A helical minibinder against a putative transcriptional regulator

The target, a putative transcriptional regulator from Paenibacillaceae, or possibly one domain of it: MKVFGARLKNEREKKKSLDSKWTQGYVADLIGVARPTYTAYENGTKQPPMETVNKLADLFNVTTDYLHGKTTTTSPTDTPESPRSEFENLFFFELDKLSEEDKKKALEHVRYLRFLAEQQK

The starting binder, of 91 residues: SRSERERRDFRLKRELVESLFGLVRPLLDLIFRAIKRLIERSGGSEEEFRRFERAKRRVYRERRLLERLIRRRLDRQERELEERIRRRRRQ

Computed backbone of the complex, before any changes:
């Protein structure tokens, strides 16, 4: 619990150093819990269910083993600090803000742009 | 139903991502063709063409790796969604 909360806080603070919106409230919203609940996860006073652990691992692009303290190294195959992993996290962060209607509109625009790009061959 | 809406929303997310991937390929092709023509018009050396080809290969490799990473995450999210739906049907 203490290692888990400390690693959560560390990963969120890494993100916050690059983009100040990465507050506890922000992460709570992304994973669908109340802000006090997320704060308790970081402080080690409450343990999240496995589904929530998986969401947090995906959000921060780390393994669940890392969050639980079973390894001291970042994953050898997917490091959380790589530019590729950072882009993936930011990409899903923006993607998951979209409502169903926003996704429909975006898809229409992207398909139109693909149509135009194919015509320039 | 709630499950149908969740599945539809996820399908839209995957379709949008795949469409974005499809947009990247022709844009990269266009950009690299233009750069190659510029090197040719400037009388580019064999060394300049080799550097260009190495850089191009690296960009396409990084594109493939990034797409694979994003697809893996979508696959995990889909499995999680289906598990939630299955649990609800058992209750």
């Amino acid at each position: 619990m203490k290692v888990f909360g400390a690693r959560l806080k560390n990963e969120r603070e890494k993100k916050k150093s690059l983009d100040s919106k990465w507050t506890q409230g922000y992460v709570a919203d992304l994973i669908g819990v109340a802000r006090p609940t997320y704060t308790a996860y970081e402080n080690g006073t409450k343990q999240p269910p496995m589904e929530t652990v998986n969401k947090l691992a995906d959000l921060f692009n780390v393994t669940t083993d890392y969050l639980h303290g079973k390894t001291t190294t970042t994953s050898p195959t997917d490091t959380p600090e790589s530019p590729r992993s950072e882009f993936e996290n930011l990409f899903f962060f923006e993607l998951d803000k979209l409502s169903e209607e926003d996704k429909k509109k975006a898809l229409e625009h992207v398909r139109y742009l693909r149509f135009l790009a194919e015509q320039q061959k | 139903s709630r499950s149908e809406r969740e599945r539809r929303d996820f399908r839209l997310k995957r379709e949008l991502v795949e469409s974005l991937f499809g947009l990247v390929r022709p844009l990269l092709d266009l950009i690299f063709r233009a750069i190659k023509r510029l090197i040719e018009r400037s009388g580019g050396s064999e060394e300049e063409f080799r550097r260009f080809e190495r850089a191009k290969r690296r960009v396409y490799r990084e594109r493939r790796l990034l797409e694979r990473l994003i697809r893996r995450r979508l696959d995990r999210q889909e499995r999680e969604l289906e598990e939630r739906i299955r649990r609800r049907r058992r209750q």

The site is mostly helical. The binder's first helix lies along hydrophobic target residues, including F91, L95, L107 and V110, with charged ones such as E100, K103 and R114 alongside. Its second helix meets target R84, F87, E88 and F92.

All structures here are models, and each verdict rests on a computed interface score rather than a measured affinity. Each mutant is made from, and compared with, the best design so far, called the working design. Mutated positions belong to the binder, and the residues they touch belong to the target.

1. The mutations are P to D at position 26 and D to E at position 29. P26 rests on A117, while D29 has no steady partner. The predicted effect is strongly positive, and both are carried forward. D26 forms salt bridges with R114 and K121, despite the nearby E118, and E29 also pairs with K121. Matching these basic residues with acids probably explains the gain, though removing a helical proline may contribute.

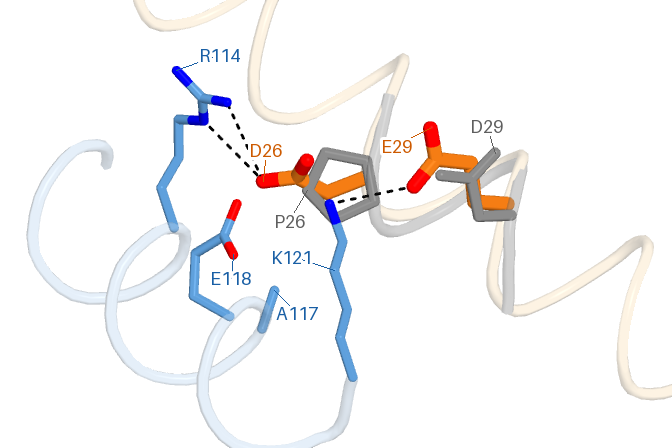
P to D at position 26 and D to E at position 29 near target R114, A117, E118 and K121, with old side chains gray, new ones orange and target residues blue. In every panel, a dashed line is a polar contact in that particular model; the description keeps to bonds found in a majority of the models.

2. This mutant combines L to M at position 12, L to I at 23 and R to D at 73. L12 lies against E100, K103 and K104, and L23 against V110, L113 and R114. R73 touches F92, pairs with E88 and hydrogen-bonds to N89. The set is predicted to be very harmful. No reliable complex emerges, so repulsion between D73 and E88 is only a suspicion.

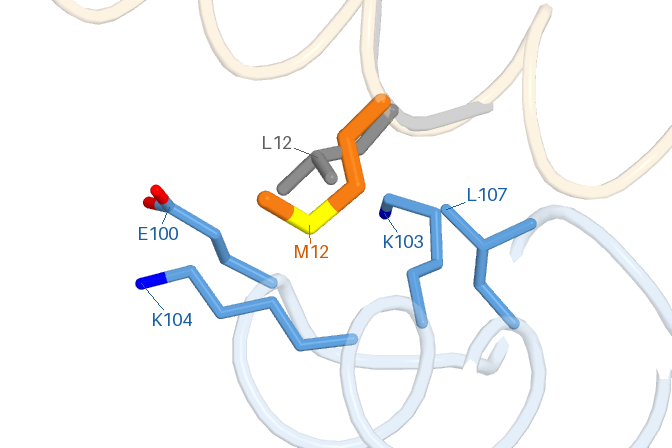
L to M at position 12, overlaid on the earlier pose beside target E100, K103, K104 and L107.

3. Next come D to Y at position 9 and S to Y at 19. D9 pairs with K103 near E100, and S19 touches V110. The mutant is far inferior by the score. Its placement is uncertain, but a lost salt bridge and crowding at V110 are both plausible causes.

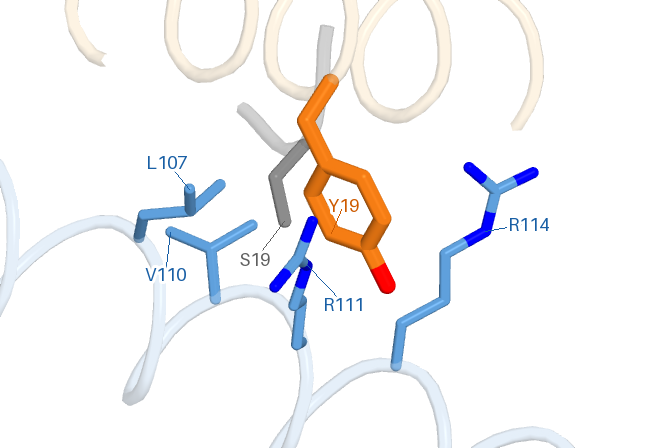
S to Y at position 19, with target L107, V110, R111 and R114.

4. The changes are L to Y at position 66 and I to T at 70. L66 contacts R84 and F87, and I70 contacts F91 and F92. The predicted effect is negative. Y66 retains only R84 and T70 only F92, suggesting that the more polar pair covers the aromatic patch less well.

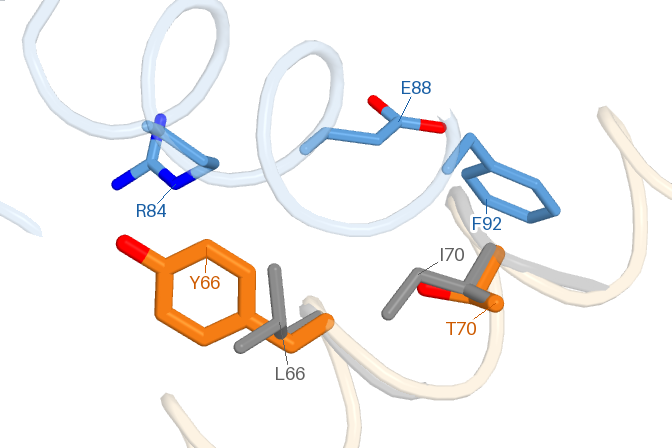
I to T at position 70 and L to Y at 66, with target R84, E88 and F92.

5. D to Q at position 9 accompanies E to P at 15. D9 pairs with K103, while E15 pairs with R111 and leans on L107. The combination is expected to hurt badly. Q9 only grazes E100 and K103, and P15 keeps just L107. Neither can form a salt bridge, and proline probably disturbs the helix too.

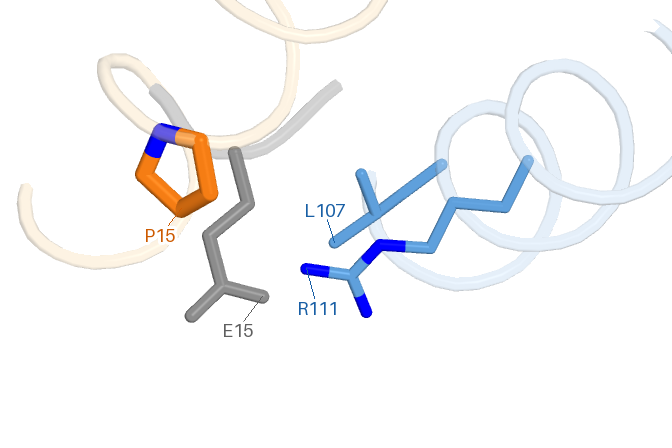
E to P at position 15, with target L107 and R111.

6. Here the mutations are L to F at position 16 and L to K at 65. L16 nestles among K103, A106 and L107, and L65 touches R84. By the score, the result is far inferior. F16 reaches L95 and L98, but binder R8 and D9 lose their salt bridges, perhaps because the ring displaces the helix. K65 also brings a like charge close to R84.

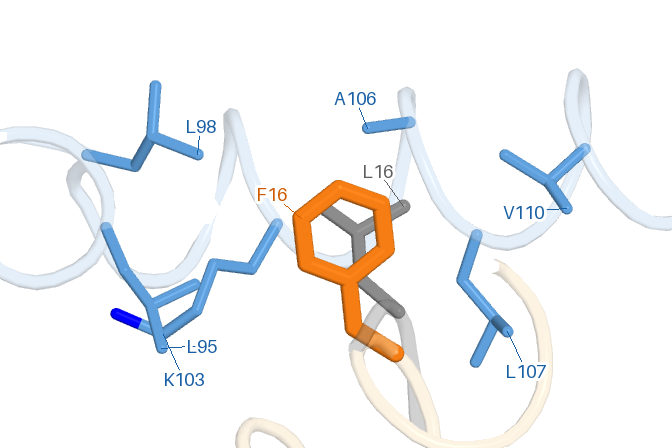
L to F at position 16, among target L95, L98, K103, A106, L107 and V110.

7. L to I at position 69 joins R to V at 73. L69 touches R84 and E88, and R73 engages E88, N89 and F92. The predicted effect is strongly negative. I69 keeps the same neighbours, but V73 offers only nonpolar contact, and the distant salt bridges of binder R8 and D9 disappear. Losing the arginine's polar bonds is a likely cause, and both new residues are β-branched, which suits helices less well.

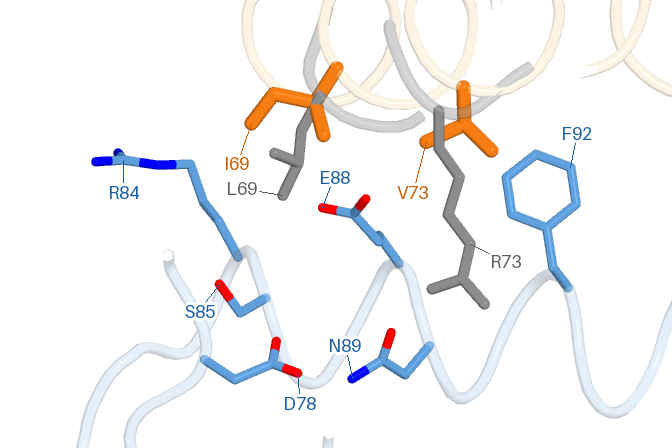
R to V at position 73 and L to I at 69, with target D78, R84, S85, E88, N89 and F92.

8. The mutant carries L to I at position 16, L to Y at 69 and R to I at 84. L16 touches K103, A106 and L107, L69 touches target R84 and E88, and the binder's own R84 has no steady partner. These are expected to hurt considerably. I16 trades A106 for L95, Y69 loses E88, and I84 meets target L30. Binder E62 also loses its salt bridge, so the altered shapes may seat both helices less well.

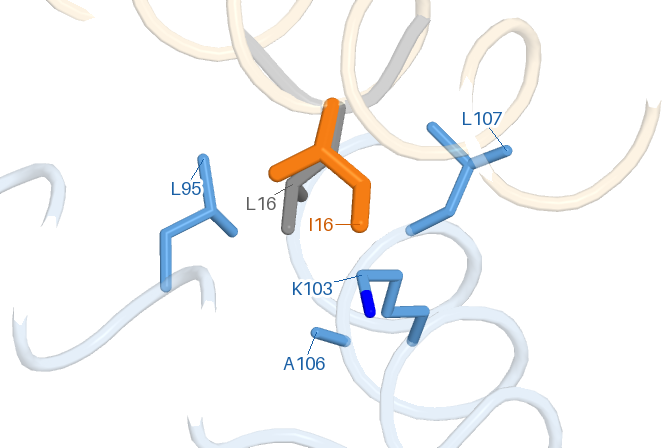
L to I at position 16, with target L95, K103, A106 and L107.

9. The mutations are R to L at position 33 and L to A at 65. R33 brushes Q120 and K121, and L65 touches R84. The pair is predicted to be helpful and enters the working design. L33 makes no steady contact, A65 still touches R84, and binder E29 now lies against K121. Removing a positive charge near K121 may help, although the two effects cannot be separated.

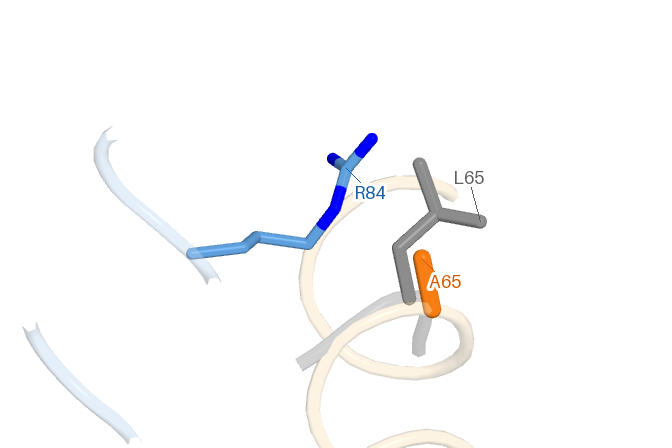
L to A at position 65, beside target R84.

10. S to A at position 19 comes with L to I at 66. S19 touches V110, and L66 touches R84 and F87. The pair is predicted to be harmless but no improvement, and is not kept. A19 still meets V110 and I66 still meets F87, so the serine hydroxyl seems dispensable.

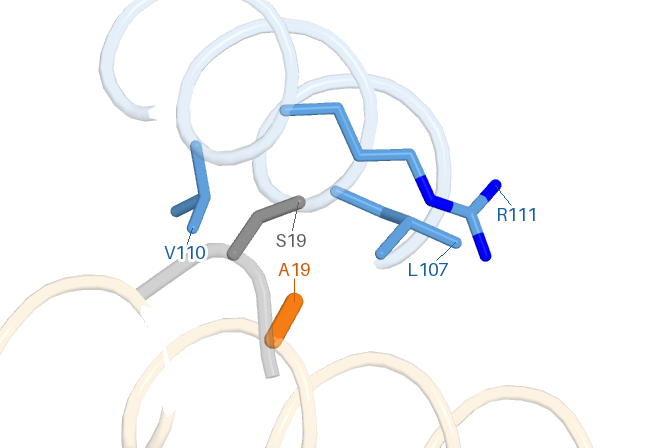
S to A at position 19, with target L107, V110 and R111.

11. This mutant has L to M at position 16 and E to P at 29. L16 sits against K103, A106 and L107, and E29 pairs with K121. The predicted effect is sharply negative. The model finds no dependable binding mode. Proline would remove the charge pair and could bend the helix, but methionine may share the blame.

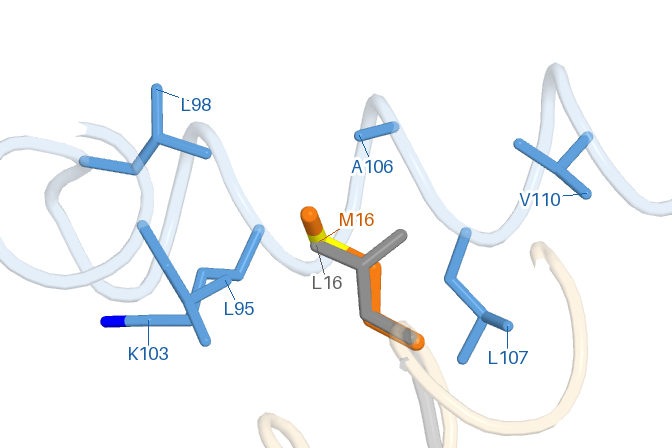
L to M at position 16, among target L95, L98, K103, A106, L107 and V110.

12. The changes are K to L at position 13 and R to T at 73. K13 touches L95 and K103 and pairs with D96, while R73 engages E88, N89 and F92. The mutant scores as far inferior. Its docking is unresolved, conceivably because each helix gives up a positive charge facing a target acid.

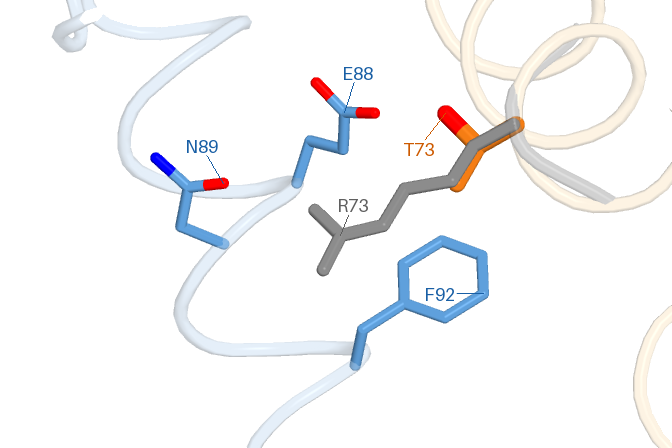
R to T at position 73, overlaid on the earlier pose beside target E88, N89 and F92.

13. V to A at position 17 is combined with R to A at both 51 and 58. V17 touches F91 and L95, and neither arginine has a steady partner. The predicted effect is neutral, so the working design stands. A17 keeps F91 while binder L16 picks up L95, which may compensate for the smaller side chain. A51 and A58 make no lasting contact.

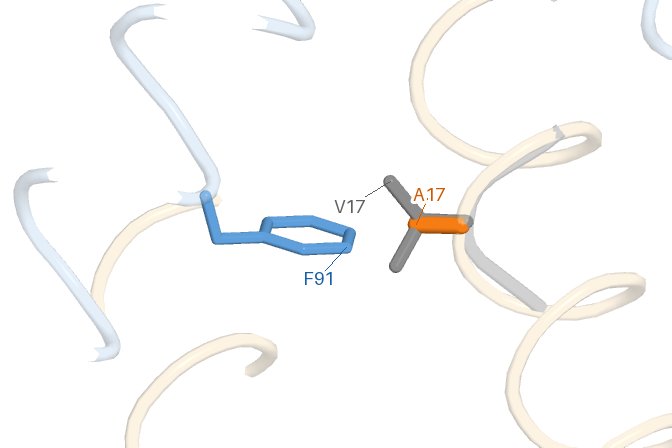
V to A at position 17, beside target F91.

14. V to A at position 17 returns, with S to A at 42 and E to R at 53. V17 touches F91 and L95, whereas S42 and E53 have no steady target contacts. This mutant is superior by the score and becomes the working design. A17 keeps F91, and binder L16 again reaches L95. Binder I70 gains F87, and binder R73 gains a hydrogen bond to N61. A42 and R53 find no partner, so the contacts do not readily explain the difference from mutant 13; an indirect effect on helix stability or charge is possible.

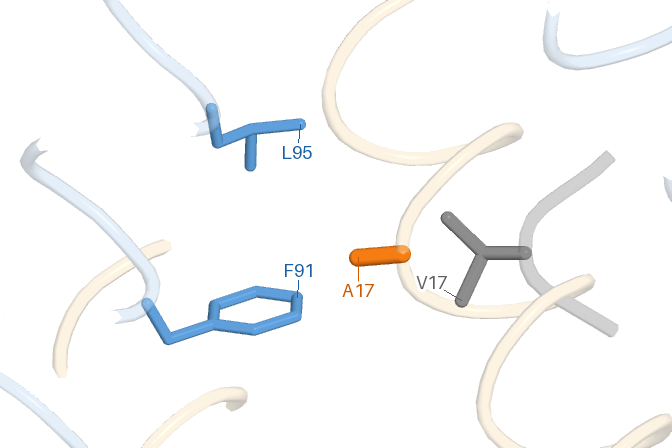
V to A at position 17, with target F91 and L95.

15. S to A at position 19 and L to I at 66 are tried on this new background, where S19 touches V110 and L66 touches R84 and F87. The score is essentially unchanged, and neither is kept. Both replacements preserve those contacts, although binder R73 loses N61. Conservative changes appear tolerated at these positions.

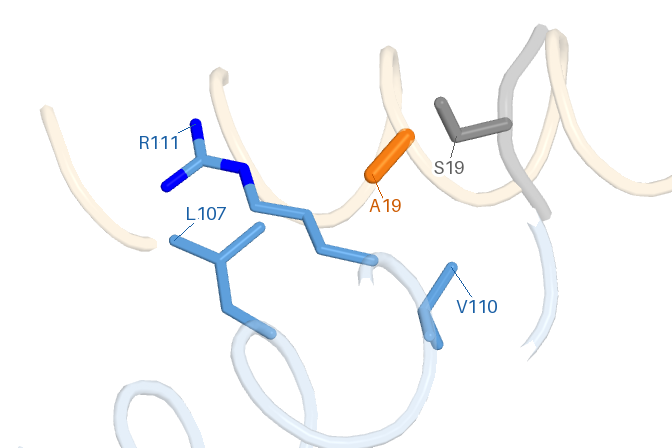
S to A at position 19, near target L107, V110 and R111.

16. The mutations are E to W at position 15, L to W at 66 and I to L at 70. E15 contacts L107 and R111, L66 contacts R84 and F87, and I70 spans F87, F91 and F92. Together they are predicted to be highly harmful. No trustworthy arrangement results. The tryptophans may be too bulky, and W15 cannot form a salt bridge with R111.

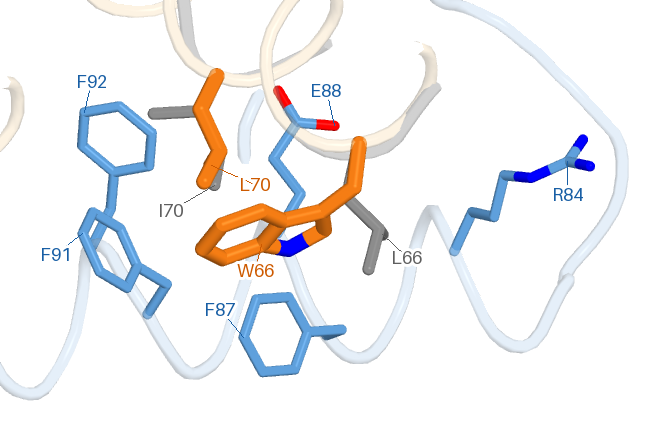
I to L at position 70 and L to W at 66, overlaid on the earlier pose with target R84, F87, E88, F91 and F92.

17. L to F at position 23 joins L to K at 66 and I to L at 70. L23 touches V110, L113 and R114, L66 touches R84 and F87, and I70 covers the phenylalanine patch. The set is expected to hurt. L70 still covers that patch, but F23 loses V110, and K66 leaves F87 and scarcely reaches R84. Binder E62 and A65 also lose R84, consistent with lysine being unwelcome beside that arginine.

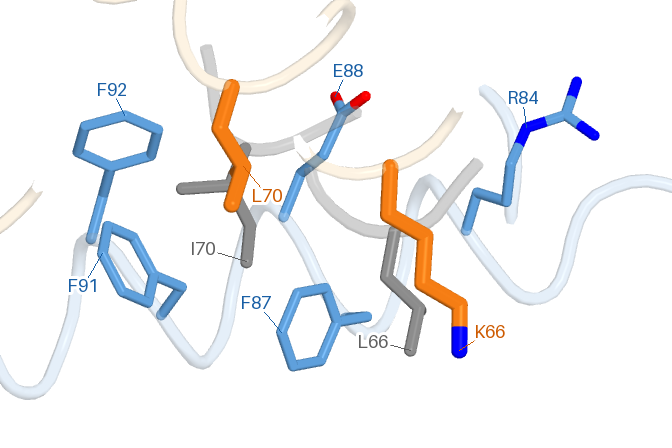
I to L at position 70 and L to K at 66, with target R84, F87, E88, F91 and F92.

18. This mutant combines L to M at position 16, R to K at 72 and R to P at 84. L16 contacts L95, K103, A106 and L107. R72 skims P76 and T77, and binder R84 skims N54. The predicted effect is strongly negative. M16 keeps the same neighbours, while K72 and P84 have no steady contact. Binder K13 loses K103 and binder R73 loses its bond to N61, modest changes for so large a decline. Proline may disrupt the second helix, or methionine may fit less snugly.

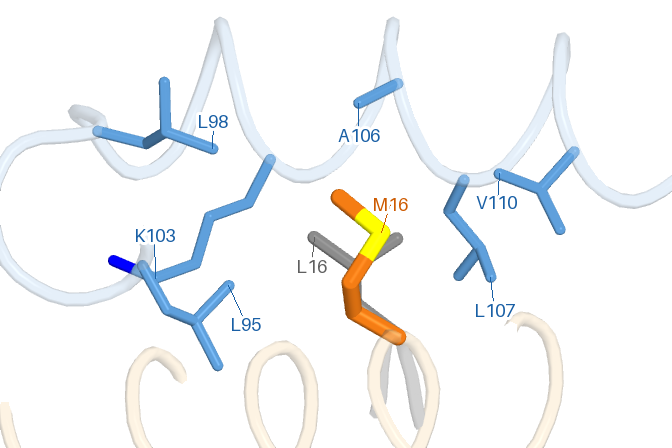
L to M at position 16, with target L95, L98, K103, A106, L107 and V110.

19. The changes are E to Y at position 62, R to T at 73 and R to M at 84. E62 pairs with target R84, and binder R84 lightly touches N54. R73 lies against E88 and F92 and hydrogen-bonds to N61, N89 and the D58 backbone. The mutant is inferior by the score. Y62 touches target R84 without a salt bridge, and M84 has no steady partner. T73 bonds to E88 and keeps F92, but seems too short to replace the arginine's network.

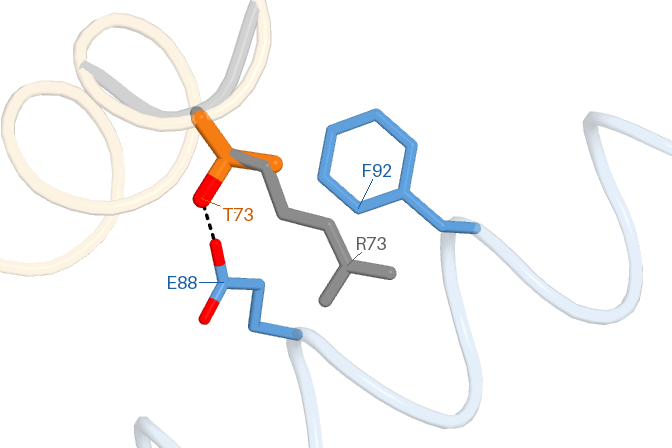
R to T at position 73, with target E88 and F92.

The best design overall is mutant 14, which accumulates the mutations of mutants 1, 9 and 14. It is far superior to the start by the score, and its interface is predicted with confidence.

Its sequence: SRSERERRDFRLKRELAESLFGLVRDLLELIFLAIKRLIERAGGSEEEFRRFRRAKRRVYRERRALERLIRRRLDRQERELEERIRRRRRQ

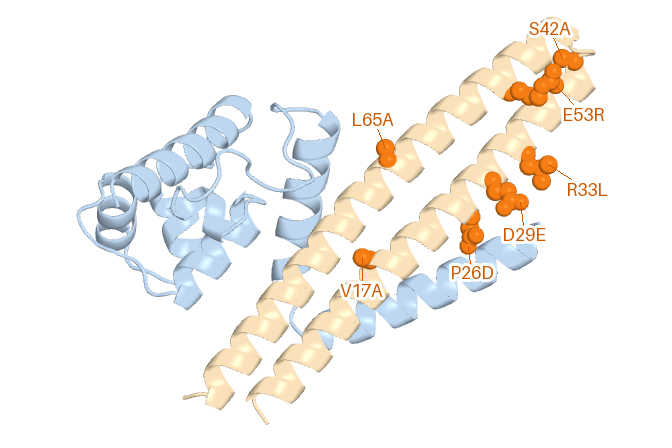
The final complex, with the target pale blue, the binder pale orange and side chains that differ from the start as orange spheres.

The predictions favor a binder that covers this target's hydrophobic surface with moderately sized aliphatic side chains. Binder L12, L16, L20 and L23 do this along the first helix, and L66, L69, I70 and L74 along the second, around target F87, F91 and F92. Small residues suffice at binder positions 17, 19 and 65.

Around this core, the predictions favor complementary charges. The largest gain comes with acids at binder positions 26 and 29, facing target R114 and K121. Binder D9, E15 and E62 pair with target K103, R111 and R84, while binder R8 and K13 pair with target E100 and D96. Position 73 appears to need the reach and hydrogen bonding of arginine.

The models disfavor new prolines in the helices, bulky aromatics at the contact positions tried, and lysine beside target R84. Every mutant replacing binder L16 or R73 also fares worse. Because mutations always come in groups, these preferences for individual positions remain inferences.